Researcher: The target is a DUF4174 domain-containing protein from Winogradskyella, possibly just one domain of it. The site is a patch made mostly of loops, and the binder is a nanobody.

Target sequence: MKYLILIAVLSVSAISNSQELEKYKWSNRILLVVSKTETFNKAELQIKNLLLKPKELSERKLLIYRIHPNTYRIENSNDSDWIINSKLYKTYNAKDDEFKMVLIGLDGGIKLSQNDVLSTEALFSKIDSMPMRASELKNKQ

Starting nanobody: QLQLVESGGGLVQAGGSMRLSCAASRNVIFSQAGWHRQAPGKQRELVAKIRGGETYYADSVKGRFTISRDNTKNTVYLQMNSLKVEDTAVYYCAALEKGSPDLYWGQGTQVTVSS

Folding the sequences together gives this model.
Amino acid sequence: MKYLILIAVLSVSAISNSQELEKYKWSNRILLVVSKTETFNKAELQIKNLLLKPKELSERKLLIYRIHPNTYRIENSNDSDWIINSKLYKTYNAKDDEFKMVLIGLDGGIKLSQNDVLSTEALFSKIDSMPMRASELKNKQ
Amino acid sequence: QLQLVESGGGLVQAGGSMRLSCAASRNVIFSQAGWHRQAPGKQRELVAKIRGGETYYADSVKGRFTISRDNTKNTVYLQMNSLKVEDTAVYYCAALEKGSPDLYWGQGTQVTVSS
């Protein structure tokens, strides 16, 4: 009985920490740019290139999360600063790889996950190929 | 260079109260500060954090623990009331300096709740 109680406490903590991204379901697509610390150049380059295209990000409802083991920041949000959080790193980089890129669709599902950067053009093409994106383009006409 | 020093830990009976303090070794503006804890055989978990005037608490401590800060003393507090045996852990202060991705950690202070 004692172990079952302790397991339940841990499960509640994990559930509470996983809600950060859930609030964006059906509102935004999310790019998670995850680095352990020493792959700084890959993460910086990926994000720098994307931030040069703010209208294209906005049109695709794309939020960019930079994630480290104990902190994260939303790169294209006003007044963004680093936030204490360990759950996102553990959830999306459980293998503790040096770099991980994850694309989350409007439905909250993972659409792409890889250990290397993706060019801005390739990323936008991936998003534009999604059925929900095609629907958005029709409705904007 | 920058050090966070916890104090206030020790032994307390279940149902009792304890206040932890965390002081920075120099004047610095923290954008956020928090308390984590690690029980034996468990992973370190976030217990409470404060960002500006906004607070967060883990479900296991809501209504019992209160985080606060005194910016004039560069000090963060954790008031722990109605303590339970399961609150027994090493408590670590953590803080973020504004604009930095790097989390500063204290060395930890033991809190032991006896039944």
């Amino acid at each position: 009985m004692k172990y079952l109680i302790l397991i339940a406490v841990l499960s509640v903590s994990a559930i509470s920490n996983s809600q950060e991204l859930e609030k964006y379901k059906w509102s935004n697509r999310i790019l998670l740019v995850v680095s352990k610390t020493e792959t700084f150049n890959k993460a910086e380059l990926q994000i720098k290139n994307l931030l040069l295209k703010p209208k294209e990000l906005s049109e695709r409802k794309l939020l960019i999360y930079r994630i480290h083991p104990n902190t994260y920041r939303i790169e294209n949000s006003n007044d963004s600063d680093w936030i204490i959080n360990s759950k996102l790193y553990k959830t999306y980089n459980a293998k503790d790889d040096e770099f991980k890129m994850v694309l989350i669709g409007l439905d909250g599902g993972i659409k792409l996950s890889q250990n290397d950067v993706l060019s801005t053009e390739a990323l936008f093409s991936k998003i534009d190929s999604m059925p929900m994106r095609a629907s958005e383009l029709k409705n904007k006409q | 260079q920058l050090q966070l020093v916890e104090s206030g830990g020790g032994l307390v009976q279940a149902g009792g109260s304890m206040r932890l303090s965390c002081a920075a070794s120099r004047n610095v503006i923290f954008s956020q500060a928090g308390w984590h804890r690690q029980a034996p055989g468990k992973q370190r978990e976030l217990v409470a954090k404060i960002r500006g005037g906004e607070t967060y608490y883990a479900d296991s401590v809501k209504g019992r623990f209160t985080i606060s800060r005194d910016n004039t003393k560069n000090t963060v507090y954790l008031q722990m009331n109605s303590l339970k045996v399961e609150d027994t852990a090493v408590y670590y202060c953590a803080a973020l300096e504004k604009g930095s991705p790097d989390l500063y950690w204290g060395q930890g202070t033991q809190v032991t709740v006896s039944s």

How do the two meet?

Modeller: The binder's three CDR loops gather around target residues D81 to I84, with CDR3 also reaching N70 and T71. Numbering is sequential along each chain and follows no antibody scheme. Nothing here is measured: the structures and all effects on binding are a model's predictions.

Researcher: What does Y56M do, in the binder's CDR2?

Modeller: Y56 has no stable contact with the target. The variant ranks about level with the start, which remains the incumbent, meaning the best design so far. Methionine finds no steady partner either, so the position probably contributes little to the interface.

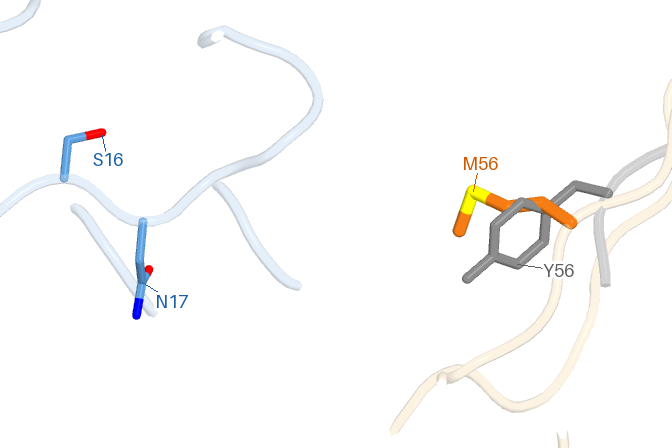
Y56M with target S16 and N17, showing the old side chain in gray, the new one in orange and target residues in blue. Each close-up shows one of several predicted models, with close polar atoms joined by dashes; the text goes by what most predictions agree on, which may be fewer bonds.

Researcher: And A94R, at the base of CDR3?

Modeller: A94 also lacks a consistent target contact. Predicted binding is essentially unchanged, and the mutation is dropped. The arginine rests against target I84, but binder K49 loses its hydrogen bond to the I84 backbone, and binder R51 comes off target I83. The gain and losses may cancel.

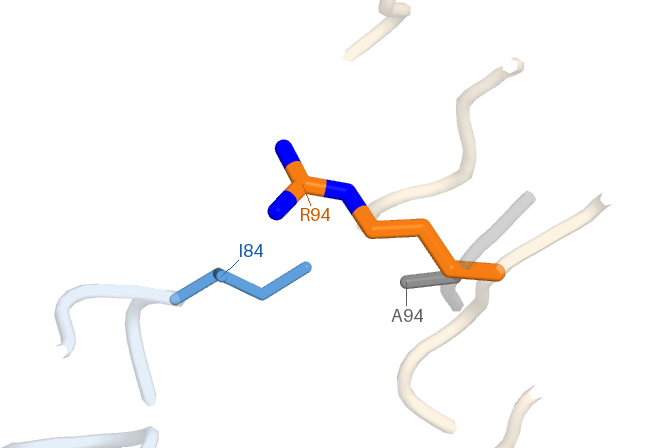
A94R shown with target I84.

Researcher: How does D102T fare, further along CDR3?

Modeller: The aspartate holds no steady contact with the target. This mutation is predicted to strengthen binding, and the variant becomes the incumbent. T102 hydrogen-bonds to target E38. A neutral hydroxyl probably suits that acidic neighbor better than a second negative charge.

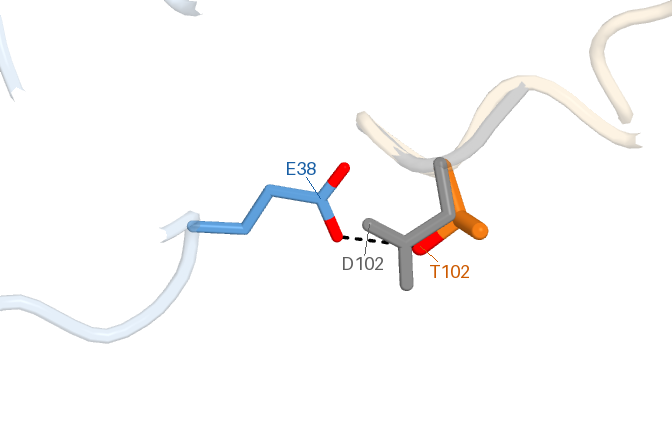
D102T shown with target E38.

Researcher: What about Q32I in CDR1?

Modeller: Q32 lies against target I83 and I84 and hydrogen-bonds to the I84 backbone. The variant is far less likely to bind, by the model, so glutamine stays. No reliable pose emerges, which leaves no new contacts to read. Isoleucine's side chain cannot hydrogen-bond, and its branching near the backbone may also fit poorly.

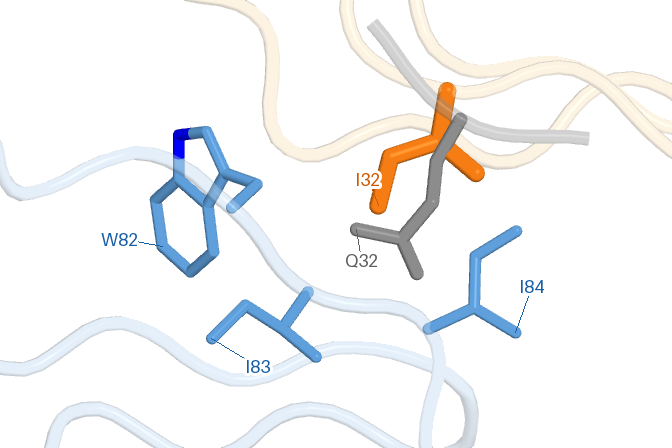
Q32I with target W82, I83 and I84.

Researcher: What happens with K49V in CDR2?

Modeller: K49 donates a hydrogen bond to the backbone of target I84. Valine is predicted to boost binding and joins D102T in the incumbent. Both V49 and the binder's framework residue L46 now press against I84, while binder Q32 picks up a hydrogen bond to the backbone of target W82. A compact nonpolar side chain probably lets the binder close more snugly around the hydrophobic I84.

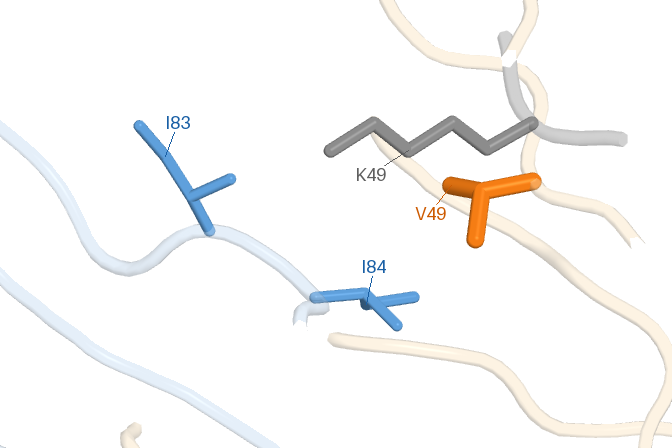
K49V with target I83 and I84.

Researcher: And L103H, back in CDR3?

Modeller: L103 sits against target N70, T71 and I84. The variant ranks far worse, and the incumbent stands. The model cannot place it on the target with confidence. A flat, polar ring is presumably a poor substitute for leucine beside I84.

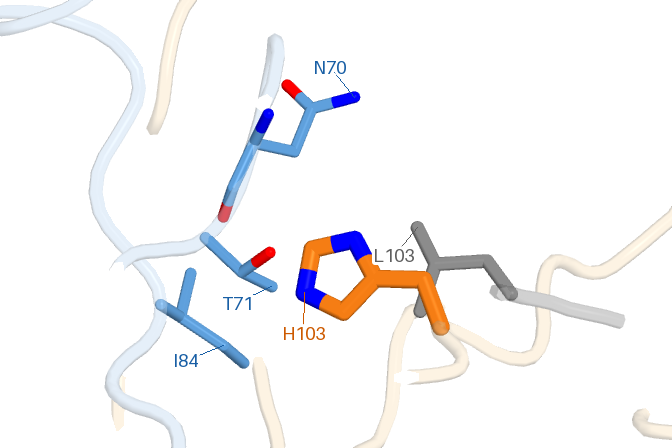
L103H with target N70, T71 and I84.

Researcher: What is the effect of L96V in the same loop?

Modeller: L96 spans target T71, W82, I83 and I84. Valine is predicted to weaken binding sharply, so leucine is retained. There is no dependable pose to inspect. Valine is also hydrophobic, but it is shorter and branches earlier, which suggests that reach and shape matter here.

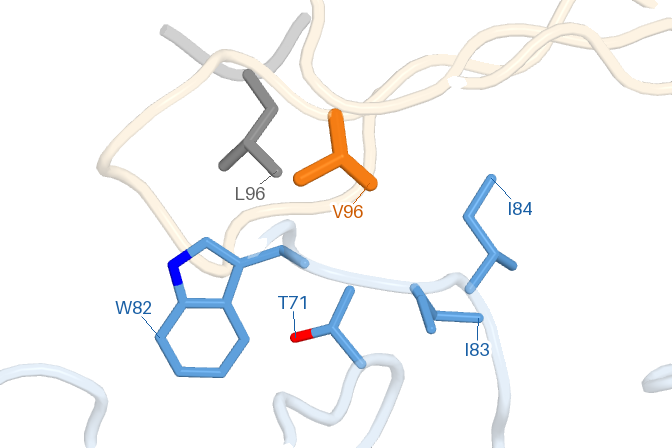
L96V with target T71, W82, I83 and I84.

Researcher: And L96W?

Modeller: This replaces the same leucine, with its contacts to target T71 and W82 through I84. The variant ranks worse and is set aside. The binder adopts a different pose, in which W96 hydrogen-bonds to target N28 and lies against S58, K61, L62 and L63. The indole may be too bulky for the original site. Together with valine, this points to a space sized for leucine.

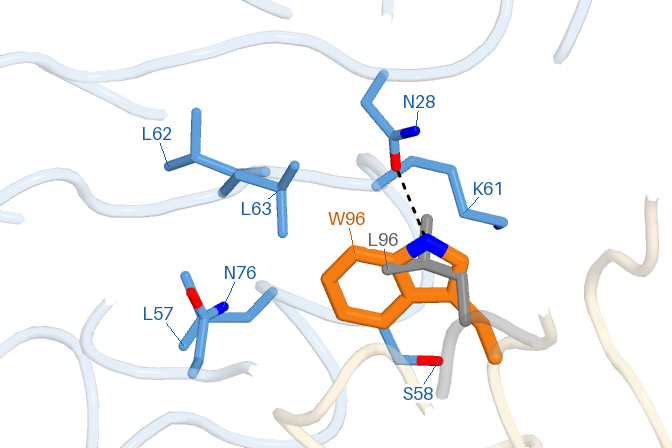
L96W with target residues including N28, S58, K61, L62 and L63, the incumbent overlaid on the variant's pose.

Researcher: How does L103K compare with the incumbent?

Modeller: The leucine here touches target N70, T71 and I84. Lysine is predicted to diminish binding greatly and is not kept. The model settles on no convincing complex. Although target E38 is in the vicinity, a charged tip apparently cannot make up for leucine's branched, nonpolar surface.

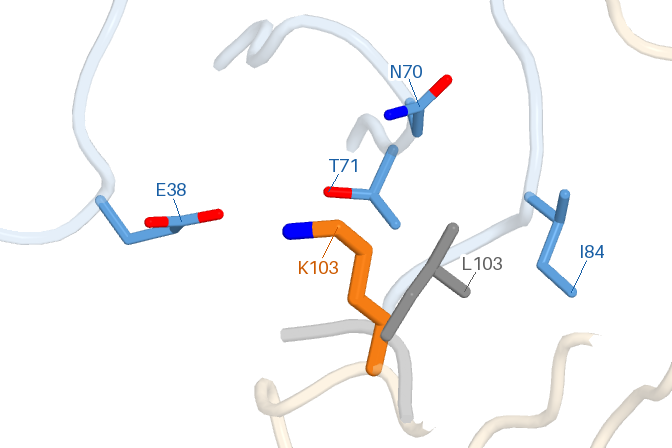
L103K overlaid on the incumbent's pose, with target E38, N70, T71 and I84.

Researcher: What about S100T, also in CDR3?

Modeller: S100 only grazes target D81 and W82. The ranking hardly moves, so serine stays. Threonine brushes the same residues just as lightly, and its extra methyl group seems to find nothing useful to do.

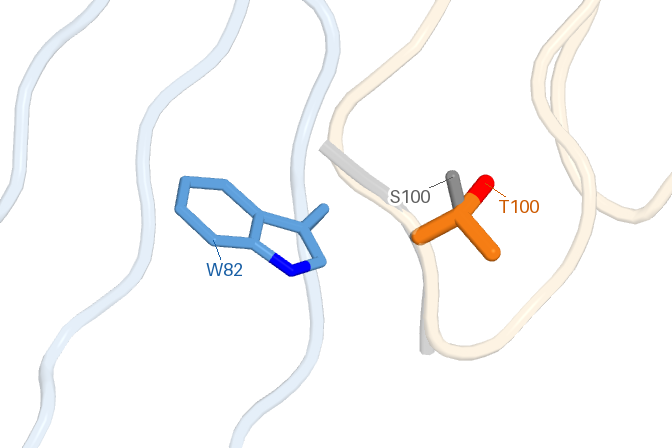
S100T shown with target W82.

Researcher: What does A33M do in CDR1?

Modeller: A33 makes only glancing contact with target I84. By the model, the variant is more likely to bind, and it takes over as incumbent, carrying D102T+K49V+A33M. Yet M33 has no stable target contact, and binder L96 loses its contact with target I83. The contacts do not explain the gain. Methionine might improve packing within the nanobody, but that is conjecture.

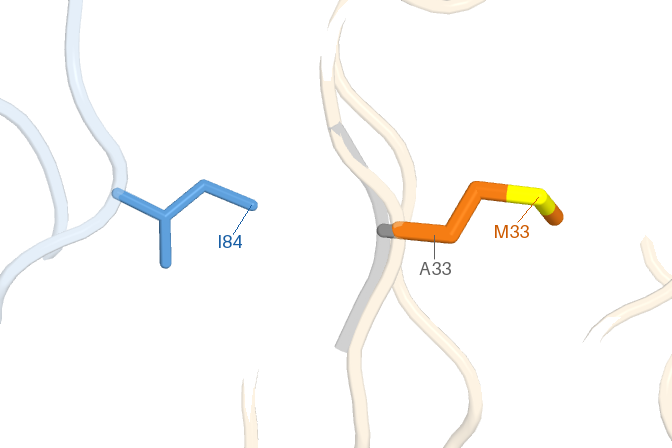
A33M shown with target I84.

Researcher: And L103S on that background?

Modeller: In this incumbent, L103 rests on target N70 and I84. Serine ranks far worse, so leucine remains. S103 merely skims target T71, although binder L96 regains target I83. Histidine, lysine and serine differ widely in size but are all more polar than leucine, so lost hydrophobic packing is the likely common cause.

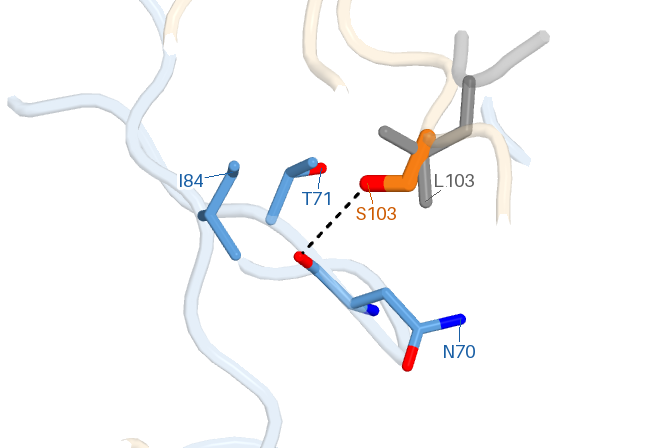
L103S with target N70, T71 and I84.

Researcher: How does Q32Y fare in CDR1?

Modeller: Q32 now hydrogen-bonds to the backbones of target W82 and I84 while lying against I83 and I84. Tyrosine is predicted to weaken binding severely and is rejected. As with isoleucine, no trustworthy pose results. Glutamine's flexible arm ends in an amide that can both donate and accept hydrogen bonds, and probably neither replacement can match that geometry.

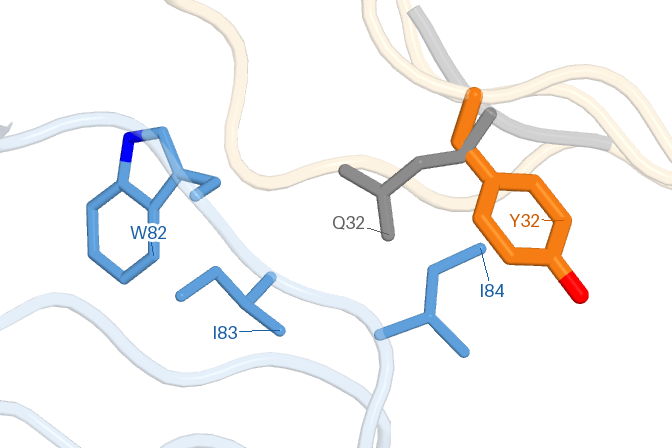
Q32Y with target W82, I83 and I84.

Researcher: What about V49K, which returns CDR2 to its starting sequence?

Modeller: V49 sits against target I84. Restoring lysine is predicted to diminish binding, so valine stays. K49 both touches I84 and hydrogen-bonds to its backbone, so an added bond need not mean a better design. The cost of partly burying a flexible, charged side chain may outweigh it, which fits the earlier swap in the opposite direction.

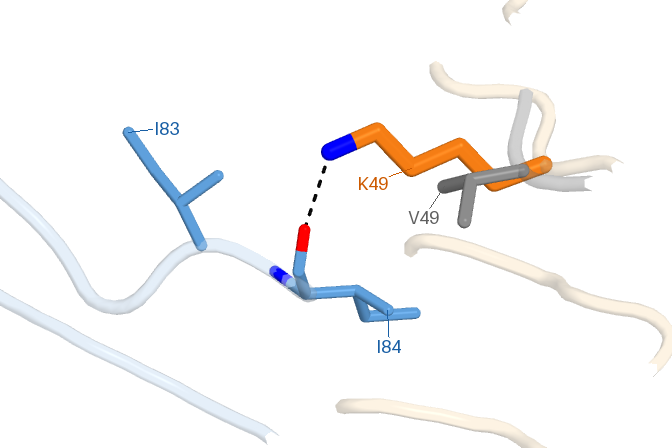
V49K with target I83 and I84.

Researcher: And R51Q, in the same loop?

Modeller: In the incumbent, R51 hydrogen-bonds to the backbone of target I84. The variant ranks about the same, and arginine is kept. Q51 makes no lasting target contact, while binder L96 again touches target I83. Either the arginine's bond is worth little or the regained packing offsets its loss.

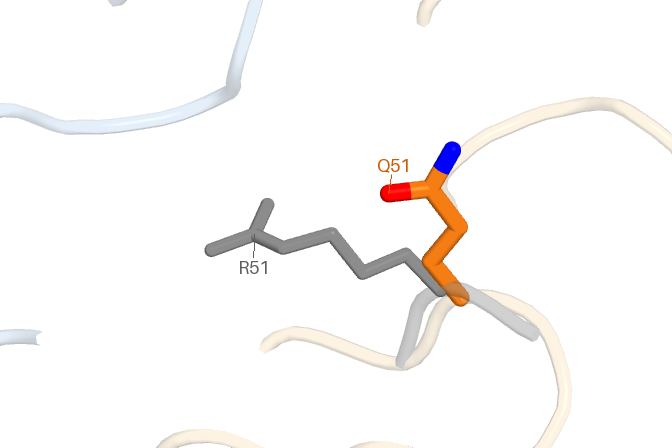
R51Q with the incumbent overlaid on the variant's pose and no target residue near enough to draw.

Researcher: Which design ranks best overall?

Modeller: The one carrying A33M+K49V+D102T. It ranks far better than the start, though the model is only moderately confident of its interface.

Final nanobody: QLQLVESGGGLVQAGGSMRLSCAASRNVIFSQMGWHRQAPGKQRELVAVIRGGETYYADSVKGRFTISRDNTKNTVYLQMNSLKVEDTAVYYCAALEKGSPTLYWGQGTQVTVSS

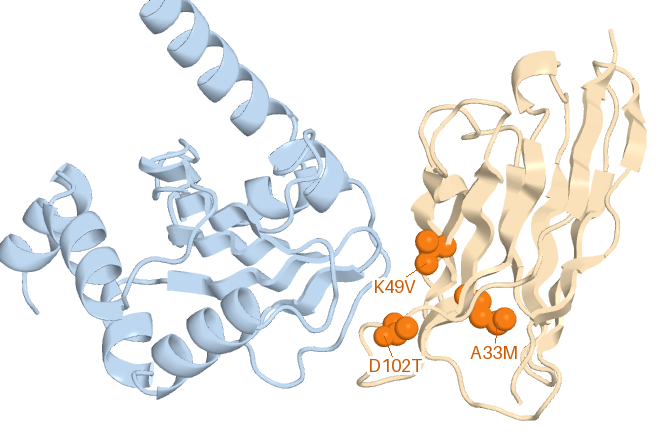
The final complex, with the target in pale blue, the binder in pale orange and side chains that differ from the start as orange spheres.

Researcher: So what does this target want from a binder?

Modeller: The predictions favor well-fitted nonpolar side chains around target I84, supplied by binder L46, V49, L96 and L103. Leucine is preferred to every alternative tried at 96, where it also covers target T71 and W82, and at 103, where it also meets target N70.

They also favor specific hydrogen bonds beside that packing. Glutamine at binder position 32 engages the backbones of target W82 and I84, and a neutral threonine at 102 pairs with target E38. The backbones of binder G99 and P101 bond to target D81 and T71 respectively, though no variant probes them. Methionine is favored at binder position 33 for reasons that remain unclear, while the mutations tried at 51, 56, 94 and 100 make little difference.

In the binder, the predictions argue against lysine at 49, aspartate at 102, isoleucine or tyrosine at 32, a shorter or much bulkier side chain at 96, and polar or charged replacements for leucine at 103.